Interviewer: What surface does this antibody Fv cover on its target, a colicin D immunity protein domain-containing protein from Actinomycetes?

The target: MPENTGVGRQIAALRSFVAGSITGAELESVWFAGRRLAMAQGERVRQPFERMLDDVFFILEDEYCGDPALRGPEDLSDGAMQVRLESELDRLAALDGPP

The starting design: VH: EVQLQQSGAELVKPGASVKISCKASGYTITDEYTNWVKQSRGKSLEWIGYIFADRGRLNYNQRFKGKATLTVDKSSSTAYIQLNSLTSEDSAVYYCARIIEGDQTFLDYWGQGTSVTVSS VL: DIVMTQTTSSLSASLGDRVTISCRASQDIDEVLNWYQQKPDGTVKLLLYYADILHSGVPSRFSGSGSGTDYSLTISNLEPEDIATYYCQQNRRKLMTFGGGTKLEIK

Predicted structure:
């Protein structure tokens, strides 16, 4: 997955967050910027990757807030989010071939 | 071409219910998100909720829980919103609009709108 | 809830003019900002998404800009078909919300 693609940046941000090398707020910023780039460049991915990106969008939109100051009591903690995203990345690693 | 065709205007009495249809052509309604949006006379747009039957997703703006019920019928490629216990505050134009799975952020095609008038 | 504010509720301009419509979010929305056109007959169409990406079939005289909390829609070379109300909308957070609209009239 080339680092210069929008989807590539989204996947890299997920991996960095799971590894603990970026914050939740940094994850959100890079992830949405990557989605914007993917849309602007007309990037297309195989449906399993598309569904994973869809799932991550809804987690970021509805279940997780990367800014602890804005985080509600029902939002995922950073640790729970890391576990959740690791599971998504593991599903993708089991797929044969690129996105 | 993608089109969303809504059912016609409704004039109803307070306390009644109404069911608005939104028929999709150019795609299968269960394959994408169908959103519903309310616009009261001369006012802004207010999101009601969405339904995505293929993945079993259903989500409501909290303000419309108990007021609105979203369903789809795959065989007719039609989405529905049912509005219950109508009051004058429910008088508005109601739109259906599509979000493509994977693109999540924008309503790319809209129905023509259905006017609901609640009067005694 | 993220409040979307369009401070100008109505705007008059002449054919051929360049107009700019402003939109402000109550918090950073990571450029997940869309613009819609509502014609007088009630027809609604998507113009731009992700702040500045033109939807298919939209004339290039429409453009968008902005980041963070401050966004704008620019219409160059105003045409009669541009008589409409323009709404911004965010979908960064669950409760997607719309601005109050800016009604454009041709004088």
């Amino acid at each position: 997955m080339p680092e210069n693609t929008g989807v590539g940046r989204q996947i890299a941000a997920l991996r960095s967050f799971v590894a603990g090398s970026i914050t939740g707020a940094e994850l959100e910023s890079v992830w949405f910027a990557g989605r914007r780039l993917a849309m602007a460049q007309g990037e297309r991915v195989r449906q399993p990757f598309e569904r994973m990106l869809d799932d991550v969008f809804f987690i970021l939109e509805d279940e997780y807030c990367g800014d602890p100051a804005l985080r509600g009591p029902e939002d995922l903690s950073d640790g729970a989010m890391q576990v959740r995203l690791e599971s998504e990345l593991d599903r993708l690693a089991a797929l044969d071939g690129p996105p | 071409e993608v089109q969303l065709q809504q059912s016609g205007a409704e004039l109803v009495k307070p306390g009644a219910s109404v069911k608005i249809s939104c028929k999709a052509s150019g795609y299968t309604i269960t394959d994408e998100y169908t959103n519903w949006v309310k616009q009261s006379r001369g006012k802004s747009l207010e999101w009601i909720g969405y339904i995505f039957a293929d993945r079993g997703r259903l989500n409501y703006n909290q303000r419309f829980k108990g007021k609105a019920t979203l369903t789809v019928d795959k065989s007719s490629s039609t989405a529905y919103i049912q509005l219950n216990s109508l009051t004058s505050e429910d008088s508005a134009v109601y739109y259906c609009a599509r979000i493509i799975e994977g693109d999540q952020t924008f309503l790319d095609y809209w129905g023509q709108g259905t006017s609901v008038t609640v009067s005694s | 809830d993220i409040v979307m504010t369009q401070t100008t509720s109505s705007l008059s301009a002449s054919l051929g003019d360049r107009v700019t419509i402003s939109c402000r979010a109550s918090q950073d929305i990571d450029e997940v900002l869309n613009w819609y056109q509502q014609k007088p007959d009630g027809t609604v169409k998507l113009l731009l998404y992700y702040a500045d990406i033109l939807h298919s079939g939209v004339p290039s005289r429409f453009s968008g800009s902005g980041s963070g909390t401050d966004y704008s829609l620019t219409i160059s070379n105003l045409e009669p078909e541009d008589i409409a109300t323009y709404y911004c909308q965010q979908n960064r957070r669950k409760l997607m919300t719309f601005g109050g609209g800016t009604k454009l009239e041709i004088k």

Designer: A mostly helical face, with exposed F32, M39, F57 and F58 among charged residues. Target residues go unprefixed; H: and L: mark the heavy and light chains, each numbered sequentially. Every structure and binding effect here is a computer model's judgment, not a measurement.

Interviewer: Suppose I keep only variants that improve on the template, our best design so far. Does L:D30→L qualify? This CDR-L1 aspartate rests against F32.

Designer: It qualifies; predicted binding rises, making it the template. Leucine touches both F32 and E28, and probably suits an aromatic and an acidic neighbor better than aspartate does.

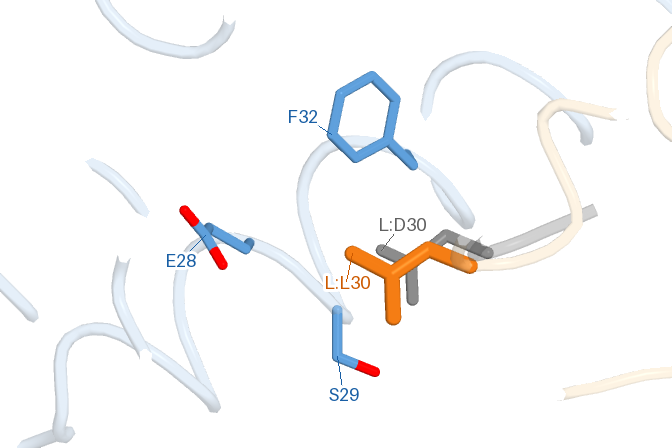
L:D30→L beside E28, S29 and F32, with old side chain gray, new orange and target residues blue. Dashes in these pictures mark polar contacts in a single prediction; the description keeps to bonds found in a majority of the models.

Interviewer: Is binding preserved with H:R55→K + L:R92→N? The CDR-H2 arginine pairs with D55, the CDR-L3 arginine with E28.

Designer: No, predicted binding falls sharply. The model finds no reliable pose, so I can't apportion blame.

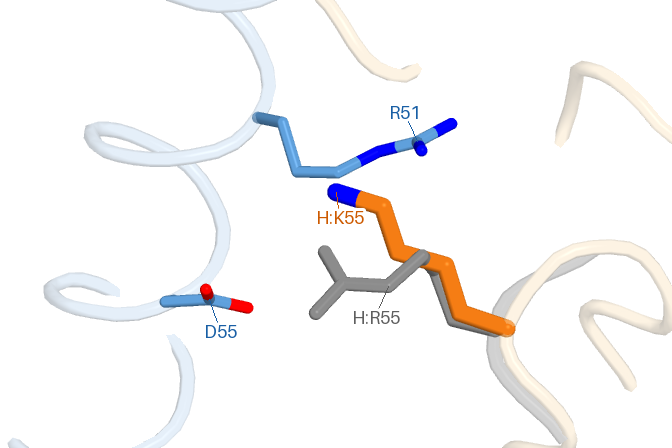
H:R55→K overlaid on the template's pose, near R51 and D55.

Interviewer: Does H:I99→R + L:I53→L reduce affinity? H:I99 in CDR-H3 has no stable contact; L:I53 in CDR-L2 touches R36 and A40.

Designer: No, predicted affinity increases, and both join the template. Leucine lies against M39 and A40, perhaps a better nonpolar fit. H:R99 has no stable partner here, but could still contribute.

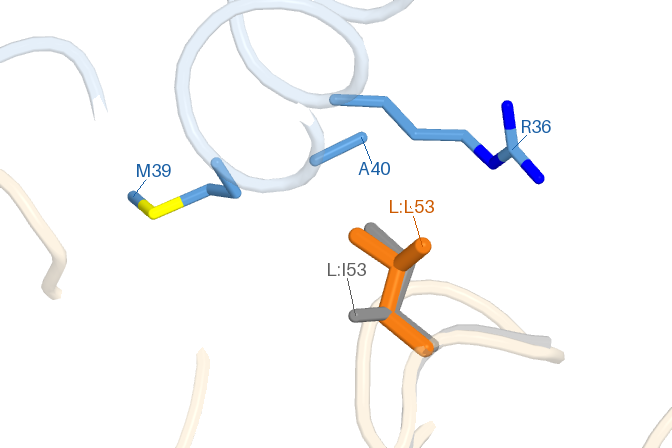
L:I53→L with R36, M39 and A40.

Interviewer: Does L:N91→H + L:R93→V make the cut? In CDR-L3, L:N91 hydrogen-bonds to E61, and L:R93 to the L60 and Y64 backbone.

Designer: It doesn't; modelled binding drops. Histidine keeps the E61 bond, but valine only grazes E61, suggesting that arginine's reach is missed.

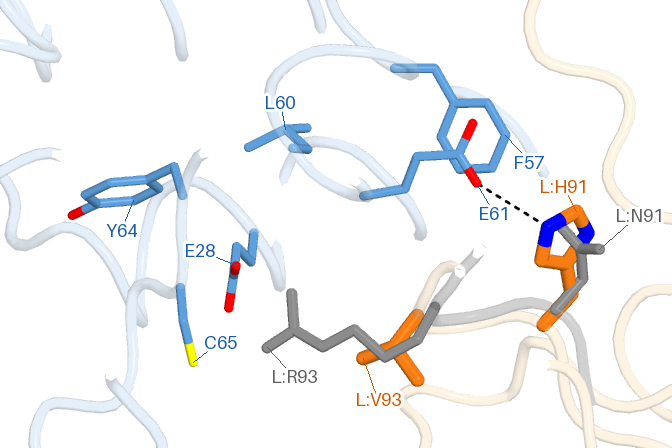
L:N91→H + L:R93→V near L60, E61, Y64 and C65.

Interviewer: Does binding survive L:Y50→P + L:R93→T? Besides that same arginine, this replaces a CDR-L2 tyrosine lying across R35, R36 and M39.

Designer: It's predicted to be much weaker. Proline loses R35, threonine loses the backbone bonds, and the L:D52 salt bridge to R36 disappears. Both replacements may be too small.

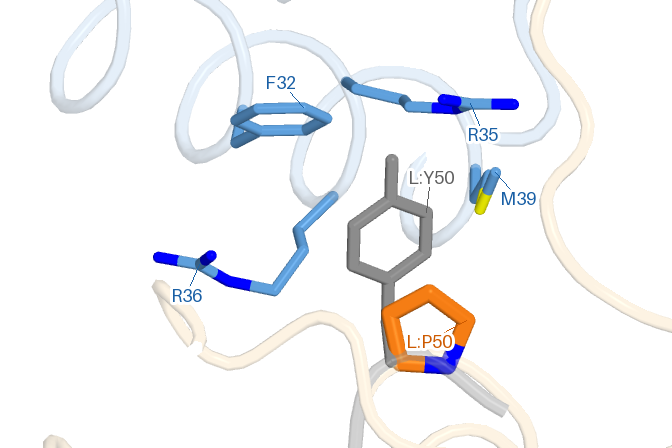
L:Y50→P with F32, R35, R36 and M39.

Interviewer: Does H:R57→K + L:R93→Y cost affinity? H:R57, in CDR-H2, bridges D54 and D55 and touches F58; L:R93 holds that target backbone.

Designer: Yes, computed affinity decreases. Lysine retains only D55, and tyrosine scarcely meets E61. Charge or bulk alone seems a poor stand-in for arginine's branched hydrogen-bonding tip.

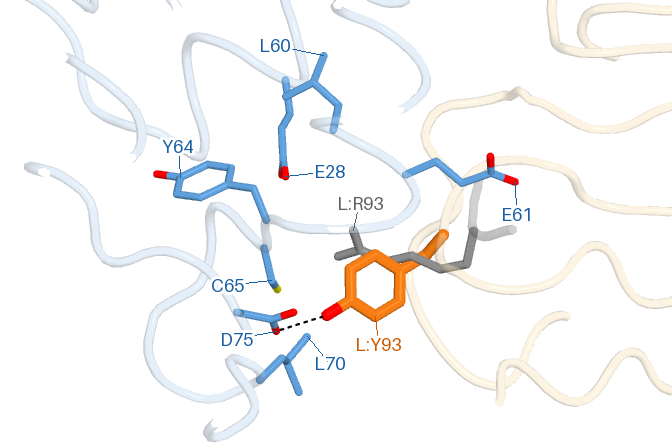
L:R93→Y near L60, E61, Y64 and C65.

Interviewer: Is H:L58→I + H:E101→S + L:L95→T worth keeping? Neither leucine has a stable contact; H:E101 in CDR-H3 pairs with R51 but sits near acidic D54.

Designer: No, predicted binding is flat, so the template stands. Serine hydrogen-bonds to R51; losing a salt bridge and relieving repulsion may cancel out.

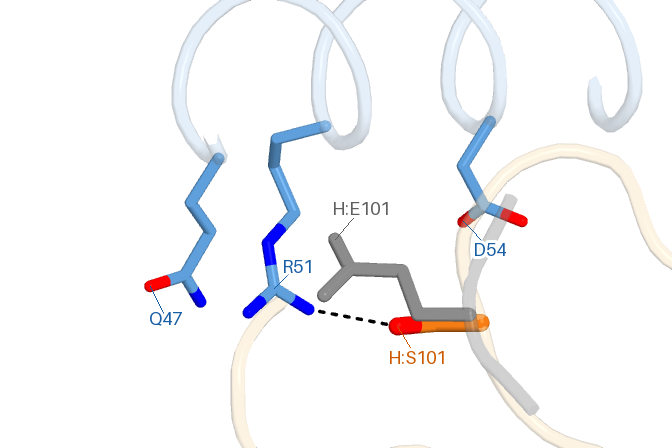
H:E101→S with Q47, R51 and D54.

Interviewer: Is binding maintained with L:L53→R + L:N91→L? The leucine covers M39 and A40; the asparagine bonds to E61.

Designer: No, the prediction is far weaker. Arginine loses M39, and leucine cannot hydrogen-bond to E61. Positive charge near R36 may also hurt.

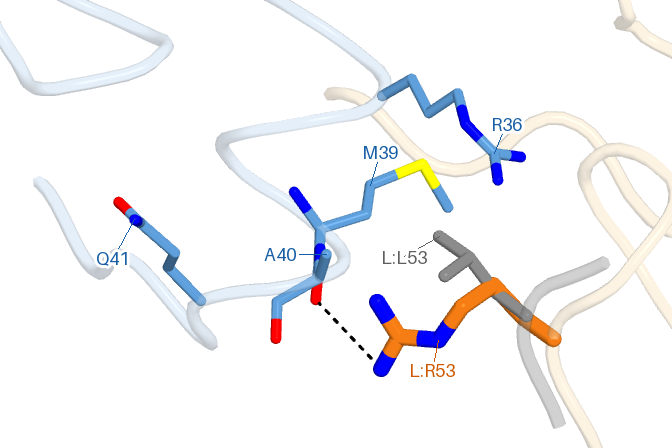
L:L53→R with R36, M39, A40 and Q41.

Interviewer: Does H:D54→Y + H:G102→L + H:D103→Y lower affinity? The aspartates pair with R51 and R35 respectively, and the CDR-H3 glycine's backbone bonds to R35 and D54.

Designer: Yes, modelled affinity declines. The tyrosines meet R51 and M39, and leucine meets R35 and E50, but those salt bridges and backbone bonds vanish. Added bulk apparently doesn't compensate.

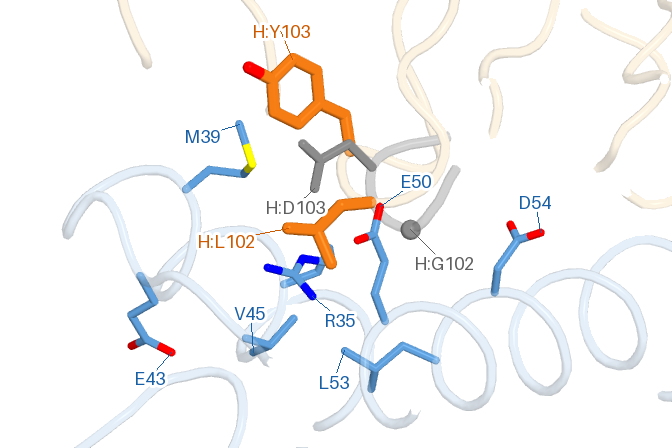
H:G102→L + H:D103→Y near R35, M39, E50 and D54.

Interviewer: Does H:E32→D + H:E101→S + H:D103→G qualify? H:E32 in CDR-H1 has no stable contact, while the others pair with R51 and R35 respectively.

Designer: It does; predicted binding improves, and this becomes the template. Serine bonds to E50, glycine's backbone to D54, and H:R55 gains E50. A less acidic CDR-H3 plausibly settles better against these carboxylates, though no substitution is isolated.

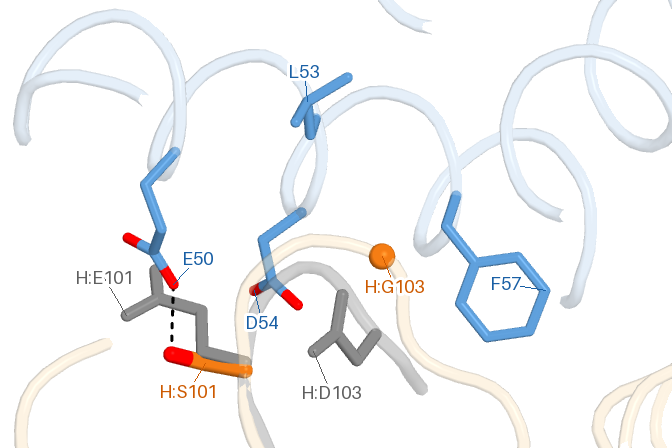
H:E101→S + H:D103→G near E50, L53, D54 and F57, with the old binder overlaid on the new pose.

Interviewer: Is binding preserved with H:G102→Y + H:G103→R + L:L30→I? Both glycines bond to D54, H:G102 also to E50, and L:L30 spans E28, S29 and F32.

Designer: No, it's greatly reduced in the model. Tyrosine reaches F57 and F58 and arginine pairs with E50, but isoleucine keeps only F32, and H:Y50 loses E61. The bulkier loop may displace its neighbors.

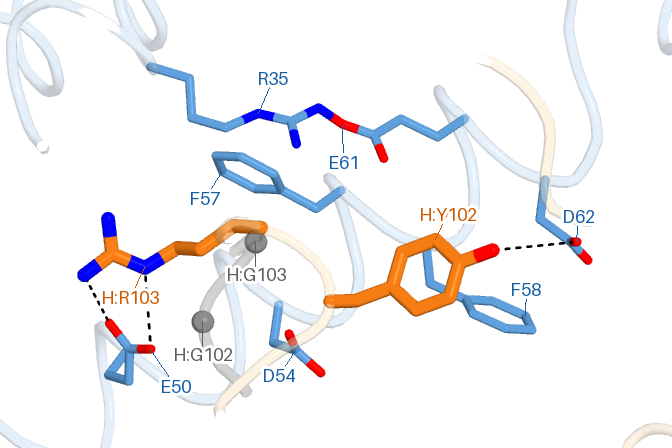
H:G102→Y + H:G103→R near R35, E50, D54, F57 and F58.

Interviewer: Does H:G102→P + L:N91→K weaken affinity? The glycine bonds to E50 and D54; L:N91 now just brushes F57.

Designer: Yes, predicted affinity falls. Lysine gains a salt bridge to E61, but proline merely touches D54. Its lack of a backbone NH may explain the lost bonds.

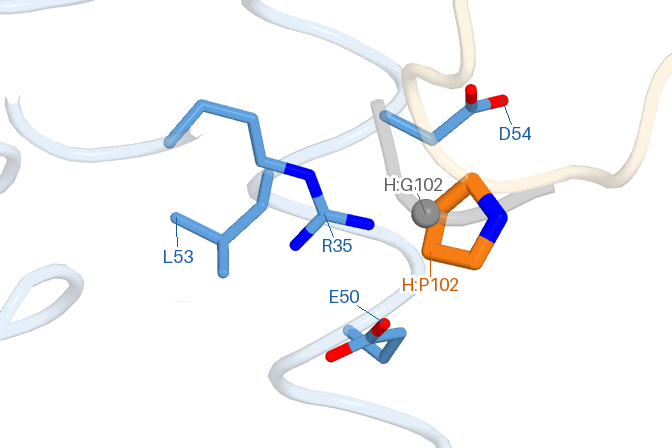
H:G102→P with R35, E50, L53 and D54.

Interviewer: Would H:R55→Y + H:S101→L + H:G103→D earn a place? H:R55 bridges E50, D54 and D55, the serine bonds to E50, and the glycine to D54.

Designer: No, computed binding goes down. Aspartate regains R35, but tyrosine only rests on R51 and leucine on D54, probably leaving the acidic cluster short of partners.

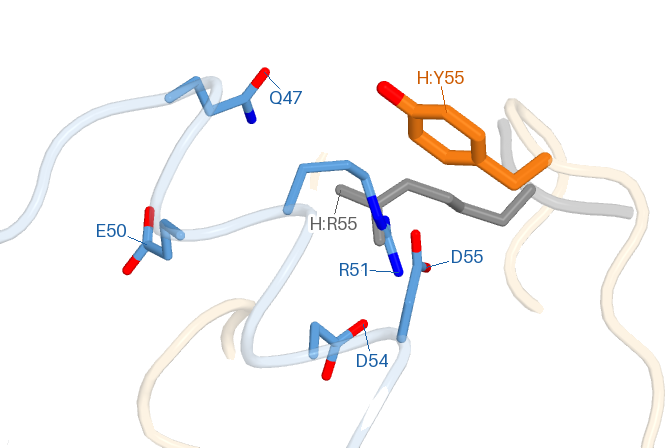
H:R55→Y with E50, R51, D54 and D55.

Interviewer: Does binding hold with H:Y50→L + H:R57→Q + L:V32→L? In order, these contact E61, the D54, D55 and F58 patch, and F32.

Designer: No, it's predicted to weaken. L:L32 still touches F32, but H:L50 loses the E61 hydrogen bond and glutamine keeps only F58. The missing polar contacts are the likely cost.

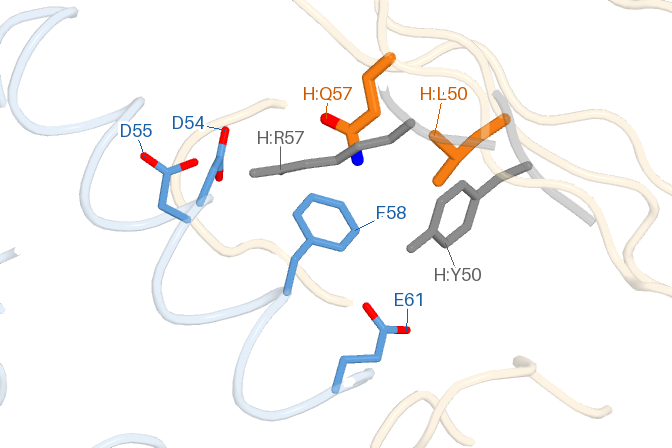
H:Y50→L + H:R57→Q with D54, D55, F58 and E61.

Interviewer: Does H:R57→V + H:N59→R + H:R99→Y reduce affinity? H:R57 bridges D54 and D55, H:N59 skims F58 and D62, and H:R99 now touches F57 and pairs with E61.

Designer: Yes, modelled affinity decreases. The new arginine pairs with E61 and D62, and tyrosine meets F58, but valine has no stable contact. Positive charge elsewhere apparently cannot replace H:R57.

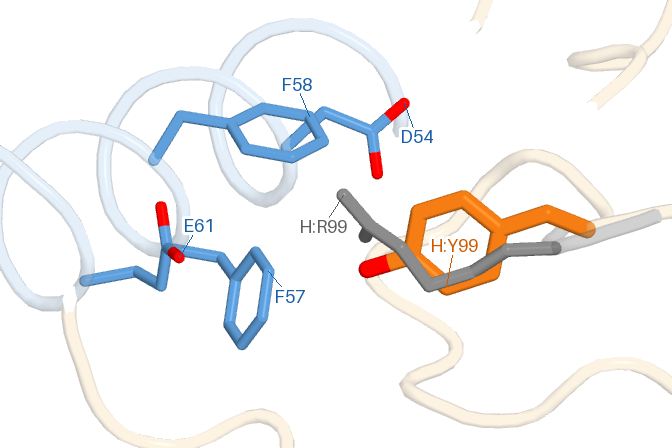
H:R99→Y with D54, F57, F58 and E61.

Interviewer: Does H:F52→Q + L:L53→D qualify? The CDR-H2 phenylalanine grazes D54; the leucine covers R36, M39 and A40.

Designer: It doesn't; predicted binding drops steeply. Glutamine has no stable contact and aspartate hardly reaches R36. As with arginine there, charge seems ill suited to the M39 and A40 patch.

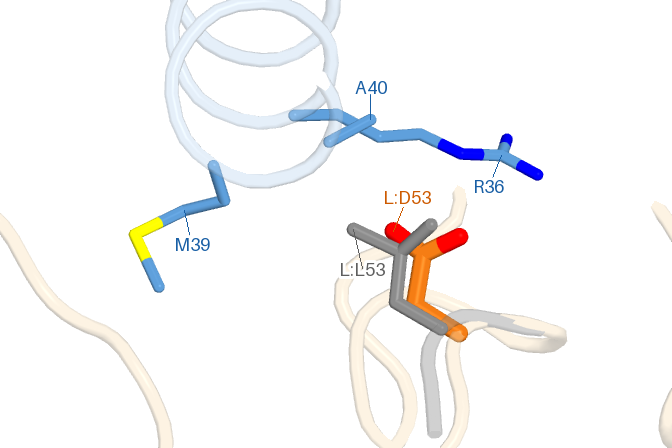
L:L53→D with R36, M39 and A40.

Interviewer: Which design is best overall?

Designer: The one carrying L:D30→L + L:I53→L + H:E32→D + H:I99→R + H:E101→S + H:D103→G. It's predicted to bind far better than the start, with a confidently modelled interface.

Its sequence: VH: EVQLQQSGAELVKPGASVKISCKASGYTITDDYTNWVKQSRGKSLEWIGYIFADRGRLNYNQRFKGKATLTVDKSSSTAYIQLNSLTSEDSAVYYCARRISGGQTFLDYWGQGTSVTVSS VL: DIVMTQTTSSLSASLGDRVTISCRASQDILEVLNWYQQKPDGTVKLLLYYADLLHSGVPSRFSGSGSGTDYSLTISNLEPEDIATYYCQQNRRKLMTFGGGTKLEIK

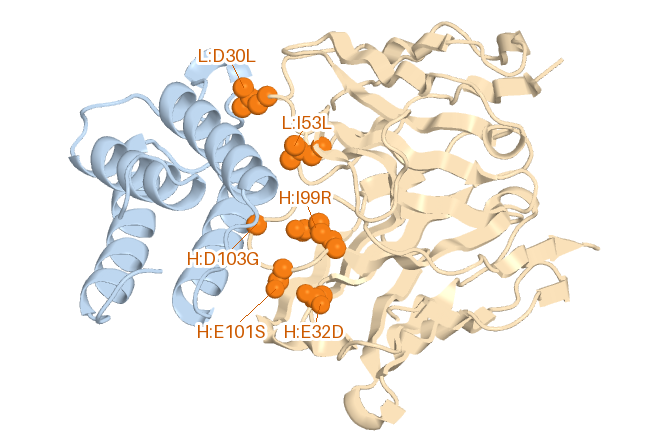
The final complex, target pale blue and binder pale orange, with substituted side chains as orange spheres.

Interviewer: So what does this target want?

Designer: The predictions favor arginines at H:55 and H:57 for the E50, D54 and D55 cluster, with serine and glycines at H:101 to H:103 fitting alongside. E61 takes H:Y50 and H:R99, while L:R92 and L:R93 face E28, the latter also reaching Y64's backbone. Nonpolar patches suit leucine at L:30 against F32, and L:Y50 and L:L53 around M39.

Most of this is inferred from combined substitutions, but the predictions argue against replacing those arginines, putting charge at L:53, or placing bulk or proline at H:102.